# Designing an antibody Fv against thioredoxin

An arginine on a surface loop of Succinimonas thioredoxin sits at the centre of this binding site, where the heavy and light chains of an antibody Fv both reach it. All structures and binding outcomes described here are a computer model's predictions, not measurements.

Target sequence: MSEVIEIDDSVFDEKVFQNKKPVLVDFYAKWCGPCRMLAPVIAEVAGETQDMDFCSVDIEKAPALAAKFGIRNIPTLLLFNGNDLVARQTGALAKPQLKEFINQAL

Starting design: VH: EVQLVESGGGLVQPGGSLRLSCATSGFTFSTYLMSWVRQAPGKGLVWIGEVMADDSLKNYTPSLKDQFTISRDNAKNTLYLQMNSLRAEDTAVYYCTREGNHWKKDEEDREDYWGQGTLVTVSS VL: DIQMTQSPSSLSASVGDRVTITCRASQDIQNVLNWYQQKPGKAPKLLIYYASSLASGVPSRFSGSGSGTDFTFTISSLQPEDIATYYCQQDFNAVLTFGQGTKLEIK

Co-folded model of the target and the binder:
Amino acid sequence: MSEVIEIDDSVFDEKVFQNKKPVLVDFYAKWCGPCRMLAPVIAEVAGETQDMDFCSVDIEKAPALAAKFGIRNIPTLLLFNGNDLVARQTGALAKPQLKEFINQAL
Amino acid sequence: EVQLVESGGGLVQPGGSLRLSCATSGFTFSTYLMSWVRQAPGKGLVWIGEVMADDSLKNYTPSLKDQFTISRDNAKNTLYLQMNSLRAEDTAVYYCTREGNHWKKDEEDREDYWGQGTLVTVSS
Amino acid sequence: DIQMTQSPSSLSASVGDRVTITCRASQDIQNVLNWYQQKPGKAPKLLIYYASSLASGVPSRFSGSGSGTDFTFTISSLQPEDIATYYCQQDFNAVLTFGQGTKLEIK
Repeated sequence: MSEVIEIDDSVFDEKVFQNKKPVLVDFYAKWCGPCRMLAPVIAEVAGETQDMDFCSVDIEKAPALAAKFGIRNIPTLLLFNGNDLVARQTGALAKPQLKEFINQAL
Repeated sequence: EVQLVESGGGLVQPGGSLRLSCATSGFTFSTYLMSWVRQAPGKGLVWIGEVMADDSLKNYTPSLKDQFTISRDNAKNTLYLQMNSLRAEDTAVYYCTREGNHWKKDEEDREDYWGQGTLVTVSS
Repeated sequence: DIQMTQSPSSLSASVGDRVTITCRASQDIQNVLNWYQQKPGKAPKLLIYYASSLASGVPSRFSGSGSGTDFTFTISSLQPEDIATYYCQQDFNAVLTFGQGTKLEIK
């Protein structure tokens, strides 16, 4: 079962770009209400999904990553296959929407 | 002060190609996502695409993807738009943009910046 | 692509009038909607982000509301300098789209 792993600049290449599985990355901030609503939905889906990994990035701890990927709004979900950015979506998703989103990489 | 200055527009024949440039200053270009937007005369705004700070990461409006390529040279603080197989409907003012990061606390980082645009006319 | 439909296409109003423009998204975009003002001959300017947050330096007569698929932009008391075309724009997914615009004229 997958867990949501908090990452930053120092491990991003290892955990995302070099990952053999697709990776969902949740860009968030602790003060962001919609981000707090999204987090448990991601955790639930991660617990049900073994063929991809789930990461989170606190944009205040990793501002260079947020800038690199052009994060204008939070929460923002990025979906990666290795170095390929498969999809991007902003906002808190319900579980069916999140499942539809991650299916783009499966 | 943040400045975006487009250049390279002009008259081009149908089927032709053109490369637009956007010279930037007043901010750390290499850390920002950059975009292109166009507006045909008397028409609305059409987003063309974006390039993230890494020149290899790009998104486009799907109908324009095969015709347009966005690139950047971070050493020269310059954004590019390569336009190929141009048609009359590609006649427009082309804007480069740096959209604001709404989660940042510095006002400069939250503000949108647009150039004044460069006109491309596709005509025989 | 997420389609954005504005209403009306154009309108004419007097100085001091309350002006309302609507924008409908083809799918739920939550509150990830921007409003832009474009004055004649100028580049667009961001007025509102996150459906209701005013951008820096934007007068308080401008406001926005809505979530999901239906959004409203309001000028509480129209001023002469508000002659412009107004665009909504979604930033919900990777392909950004604008509404077709609403041209506002002063009587």

Numbering is sequential along each chain and follows no antibody scheme. Binder residues are marked heavy or light, and all others belong to the target.

In the starting design, the arginine, Arg72, forms salt bridges with heavy Glu50, heavy Glu99 and light Asp91. Beside it, heavy Trp103 lies against a largely hydrophobic patch around Trp31. CDR-H2 covers Lys68, Phe69 and Leu85, while CDR-L3 runs along the strand from Arg88 to Thr90. Each candidate is made from the current lead, the best design so far, and compared with it.

## CDR-L3 and the target strand

The first candidate carries light F92R, which is computed to be favorable. Like the phenylalanine, the arginine rests against Gln89 and pairs its backbone with that of Thr90. It also adds hydrogen bonds to the backbone of Thr90 and Ala92, suggesting that a long hydrogen-bond donor suits this stretch of main chain. Although heavy Asp54 loses its salt bridge to Lys68 and light Asp91 its hydrogen bond to Asn73, this design becomes the current lead.

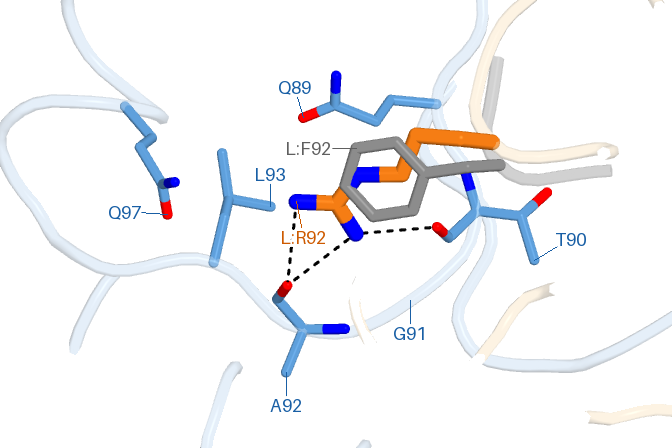
Light F92R, with the old side chain in gray, the new one in orange and target residues, including Gln89, Thr90 and Ala92, in blue. In every panel, a dashed line is a polar contact in that particular model; the text goes by what most predictions agree on, which may be fewer bonds.

## The heavy chain around Arg72

With heavy E99L in CDR-H3, the modelled interface improves, and the swap is kept. Leucine gives up the salt bridge to Arg72 but still lies against it. Two other carboxylates already pair with that arginine, so a third may cost more to bury than it returns. Elsewhere, the heavy Asp54 bridge to Lys68 reappears, heavy Met52 leaves Leu85, and light Ala94 loses its backbone hydrogen bond with Arg88.

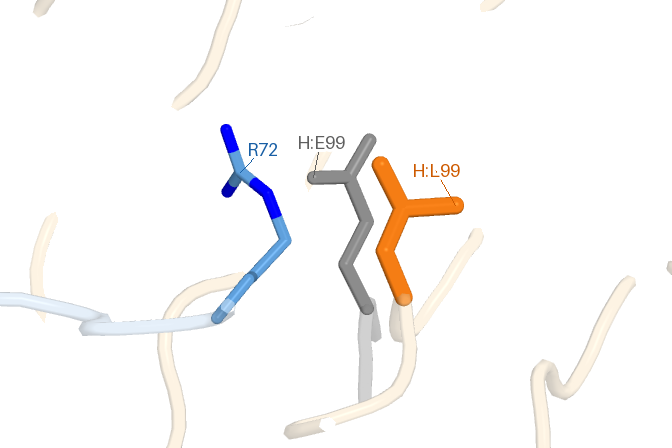
Heavy E99L beside the target's Arg72.

Heavy H102E, in the same loop, comes out far behind in the prediction. The backbone hydrogen bond with Arg72 survives, but glutamate merely touches Asn73, to which histidine makes a hydrogen bond. Light Gln30 also stops packing against Ala92. These losses, or the added negative charge, may outweigh the contacts gained by heavy Asn101 with Arg72 and light Ala94 with Arg88.

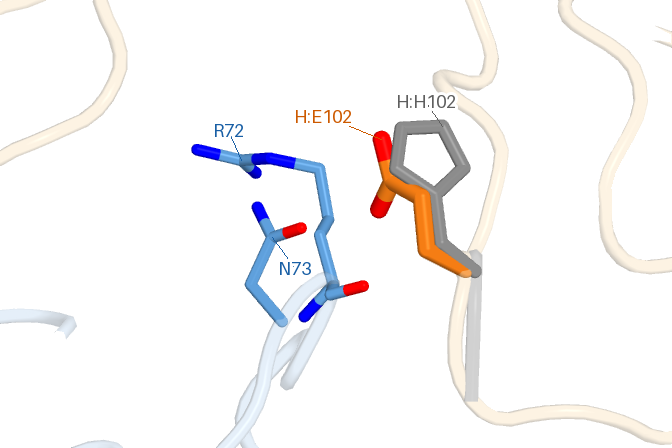
Heavy H102E with the target's Arg72 and Asn73.

The next candidate combines heavy N59D in CDR-H2 with heavy G100N in CDR-H3 and is predicted to be strongly deleterious. Before and after, heavy position 59 only grazes Arg88, and heavy position 100 only grazes Arg72. Heavy Met52 even regains Leu85. The contacts do not explain the decline, and neither swap can be blamed individually.

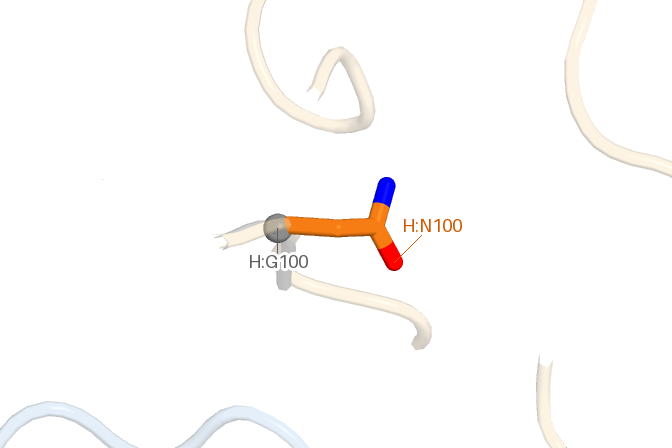
Heavy G100N, with no target residue near enough to be drawn.

## CDR-L3 between the strand and Arg72

Light R92L is computed to be unfavorable. Leucine preserves the backbone pairing with Thr90 but loses the packing against Gln89 and the extra hydrogen bonds to Thr90 and Ala92. Heavy Glu50 also loses a salt bridge to Arg88. Arginine is now preferred over two hydrophobic residues here, which supports the inference that its polar tip matters.

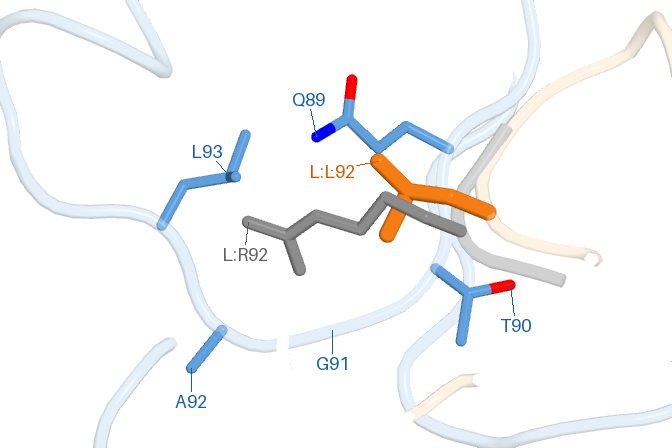
Light R92L along target residues Gln89 to Leu93.

With light L96Y, the modelled interface deteriorates. Tyrosine keeps leucine's contact with Arg72 and adds packing and a hydrogen bond at Arg88, while heavy Gly100 and heavy His102 gain hydrogen bonds to Arg72. However, the salt bridge from heavy Glu50 to Arg72 breaks. The larger ring may rearrange the pocket at the expense of a more valuable charge pair.

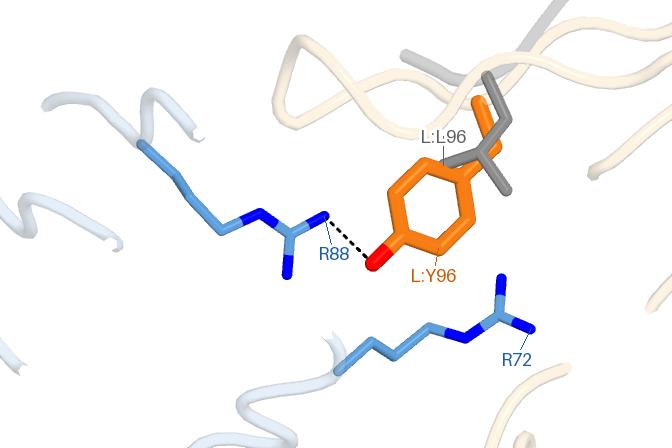
Light L96Y with the target's Arg72 and Arg88.

## Both chains at the Gly70 to Asn73 loop

Heavy N101E in CDR-H3 comes out ahead in the prediction and joins the current lead. Asparagine only brushes Ile71 and Arg72, whereas glutamate settles against Arg72. No new salt bridge appears, so closer packing is a plausible explanation. Heavy Glu50 loses its bridge to Arg88 here too, suggesting that this pairing is dispensable.

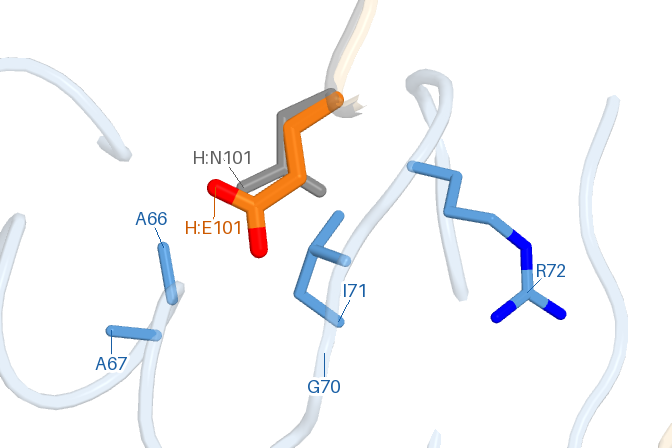
Heavy N101E near the target's Ala67, Gly70, Ile71 and Arg72.

Light D91I in CDR-L3 is computed to be highly unfavorable. The aspartate forms a salt bridge with Arg72, but the isoleucine variant cannot be placed reliably on the target, so its contacts are unknown. Removing one of the arginine's two remaining acidic partners probably leaves its charge poorly compensated.

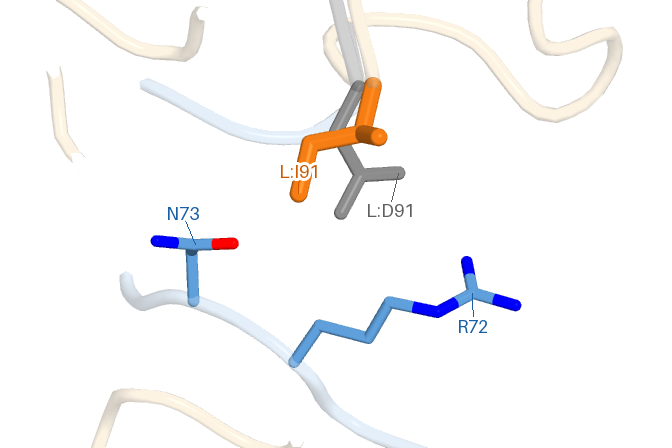
Light D91I with the target's Arg72 and Asn73.

Heavy L33M in CDR-H1 is predicted to be neutral. Leucine touches Gly70, and the longer, more flexible methionine reaches Ile71 and Arg72 as well. The wider contact brings no computed advantage, so leucine stays in the current lead.

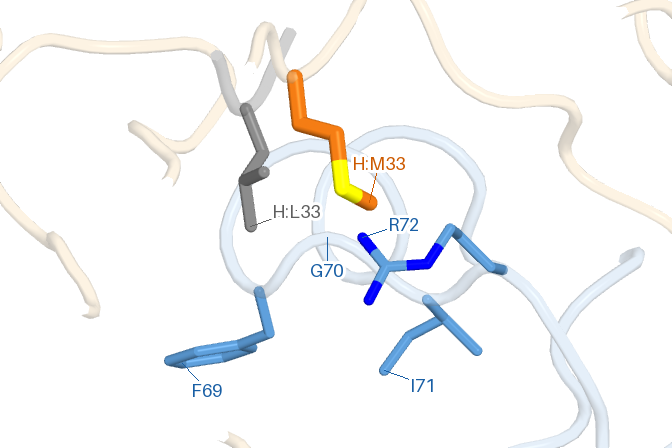
Heavy L33M beside target residues Phe69 to Arg72.

## Along CDR-H3

Heavy D106N leaves the modelled interface essentially unchanged and is not adopted. Neither residue makes a lasting contact with the target, so the charge at this position seems to matter little.

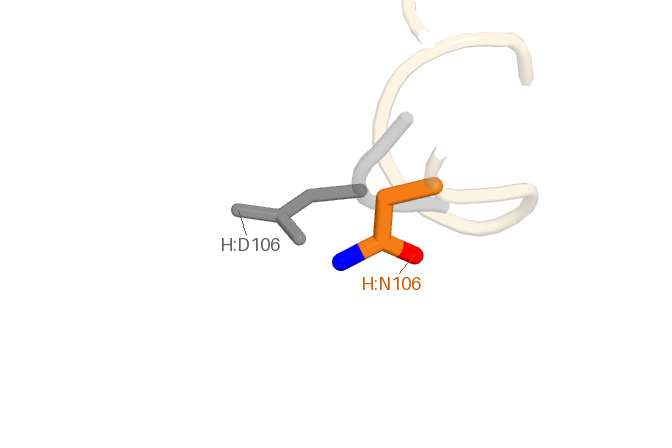
Heavy D106N, with no target residue close enough to show.

Heavy E101L comes out about level in the prediction. Leucine trades glutamate's contact with Arg72 for Ala67 and Gly70. CDR-H1 gains contacts with Ala67 and Lys68, while heavy Trp103 stops packing against Ile71 and Arg72. The gains and losses may cancel, and a negative charge appears unnecessary at heavy position 101. The current lead retains glutamate.

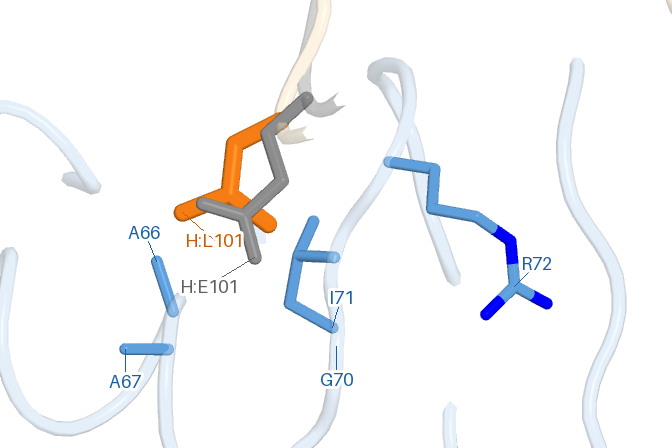
Heavy E101L near the target's Ala67, Gly70 and Arg72.

With heavy W103S, the modelled interface deteriorates sharply. Tryptophan contacts Trp31, Ile59, Ala66, Ile71, Arg72 and Ile74, and makes a hydrogen bond to the backbone of Ile71. Serine scarcely reaches Trp31. An indole offers a broad nonpolar face together with a hydrogen-bond donor, and serine is presumably far too small to cover the same patch.

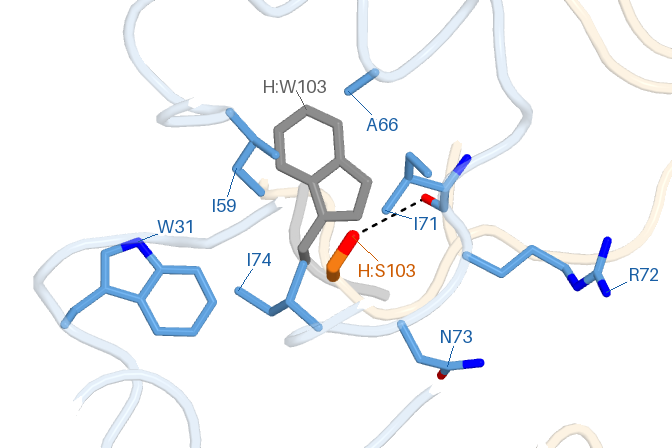
Heavy W103S among target residues including Trp31, Ile59, Ala66, Ile71 and Ile74.

Heavy E111P is predicted to be severely deleterious. Neither residue holds a contact with the target, so the effect is probably indirect: proline restricts the backbone and may reshape CDR-H3 from its base. Consistent with a shifted fit, heavy Glu101 leaves Arg72, heavy His102 loses its hydrogen bond to Asn73, and heavy Leu57 leaves Phe69, while CDR-H1 picks up Ala67 and Lys68.

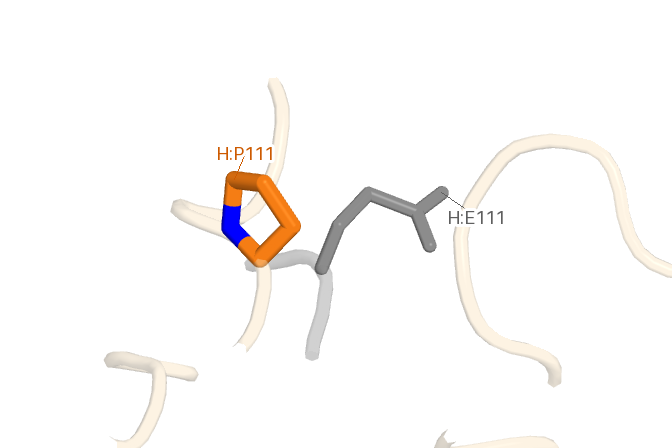
Heavy E111P, with no target residue within drawing range.

Heavy G100H comes out far behind in the prediction. Histidine, like glycine, hardly meets Arg72, and heavy Trp103 gains a contact with Pro63, so the contacts offer no explanation. Both candidates that replace this glycine fare poorly, and this one isolates the position. The loop may need glycine's small size or backbone freedom.

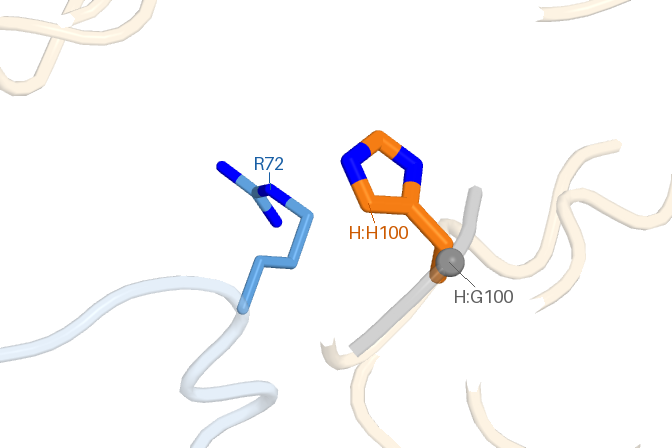
Heavy G100H near the target's Arg72.

## CDR-H1 and CDR-H2 around Phe69

Together, heavy L33A and heavy L57I are predicted to be beneficial, and both are carried forward. Alanine largely withdraws from Gly70, while isoleucine keeps the contact with Phe69 and adds Leu85. Heavy Trp103 also reaches Pro63. Better hydrophobic packing may outweigh what is lost: the heavy Asp54 bridge to Lys68, the heavy Glu101 contact with Arg72 and the heavy His102 hydrogen bond to Asn73. Neither swap is tested alone, so the credit belongs to the pair.

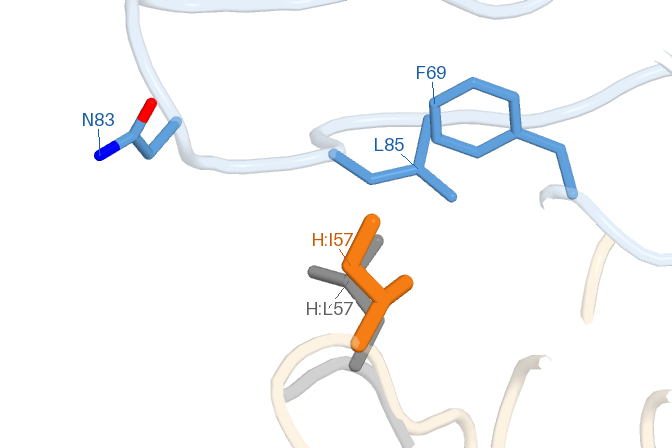
Heavy L57I with the target's Phe69, Asn83 and Leu85.

## The light chain from pocket to rim

Light L96Y, now made on this current lead, is again computed to be unfavorable. Tyrosine still touches Arg72 and adds packing and a hydrogen bond at Arg88. Heavy Gly100 gains a backbone hydrogen bond to Arg72 and heavy His102 meets Asn73, but heavy Glu50 switches its salt bridge from Arg72 to Arg88. Losing the same bridge in two backgrounds strengthens the inference that it matters.

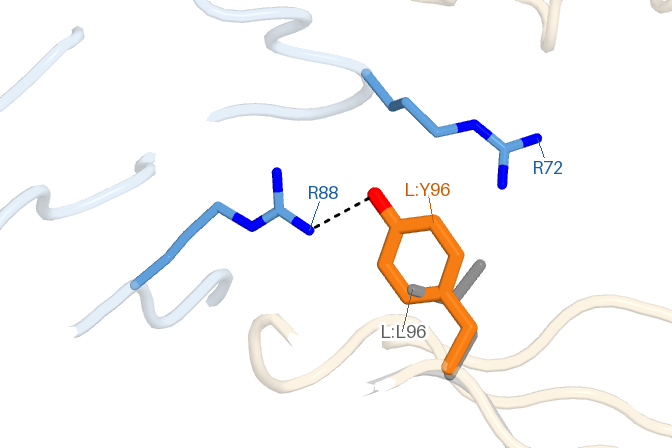
Light L96Y alongside the target's Arg72 and Arg88.

Light D28H in CDR-L1 is predicted to be neutral and is not adopted. Aspartate makes a hydrogen bond to Gln97 on a target helix, whereas histidine has no persistent partner. A peripheral bond like this may be worth little because water can replace it.

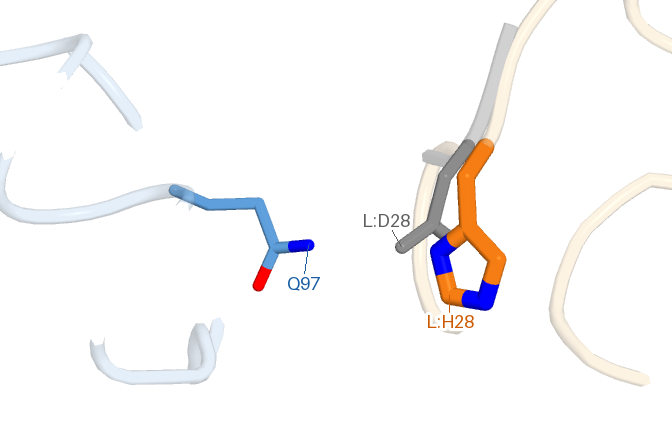
Light D28H with the target's Gln97.

## The whole interface

The best design overall carries light F92R and heavy L33A, L57I, E99L and N101E. It comes out far ahead of the starting design in the prediction, and its interface is modelled with confidence.

Final design: VH: EVQLVESGGGLVQPGGSLRLSCATSGFTFSTYAMSWVRQAPGKGLVWIGEVMADDSIKNYTPSLKDQFTISRDNAKNTLYLQMNSLRAEDTAVYYCTRLGEHWKKDEEDREDYWGQGTLVTVSS VL: DIQMTQSPSSLSASVGDRVTITCRASQDIQNVLNWYQQKPGKAPKLLIYYASSLASGVPSRFSGSGSGTDFTFTISSLQPEDIATYYCQQDRNAVLTFGQGTKLEIK

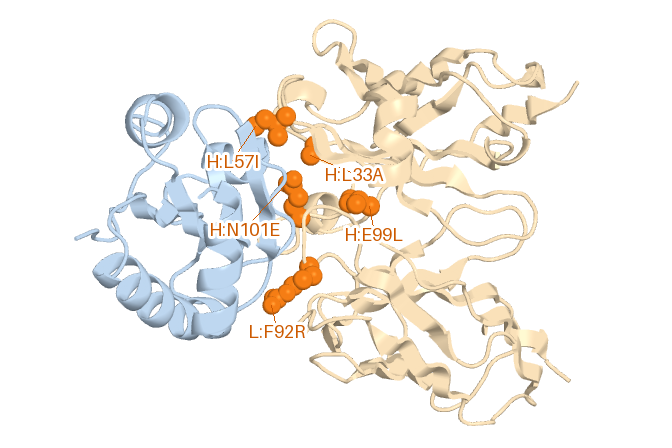
The final complex, with the target in pale blue, the binder in pale orange and the side chains that differ from the start as orange spheres.

The predictions favor a binder that holds Arg72 with two carboxylates, heavy Glu50 and light Asp91, and flanks it with leucines at heavy 99 and light 96. They favor tryptophan at heavy 103 for the patch around Trp31, and arginine at light 92 to bond with the backbone of Thr90 and Ala92. In CDR-H3, they prefer glycine at heavy 100 and histidine at heavy 102, and accept either glutamate or leucine packed against the target at heavy 101. Near Phe69, they favor isoleucine at heavy 57 paired with alanine at heavy 33.

The same predictions argue against shrinking heavy Trp103, making light Asp91 or light Arg92 hydrophobic, and placing glutamate at heavy 99 or 102. They also disfavor a bulky residue at heavy 100, proline at heavy 111 and tyrosine at light 96, whose extra contacts come with the loss of a salt bridge to Arg72.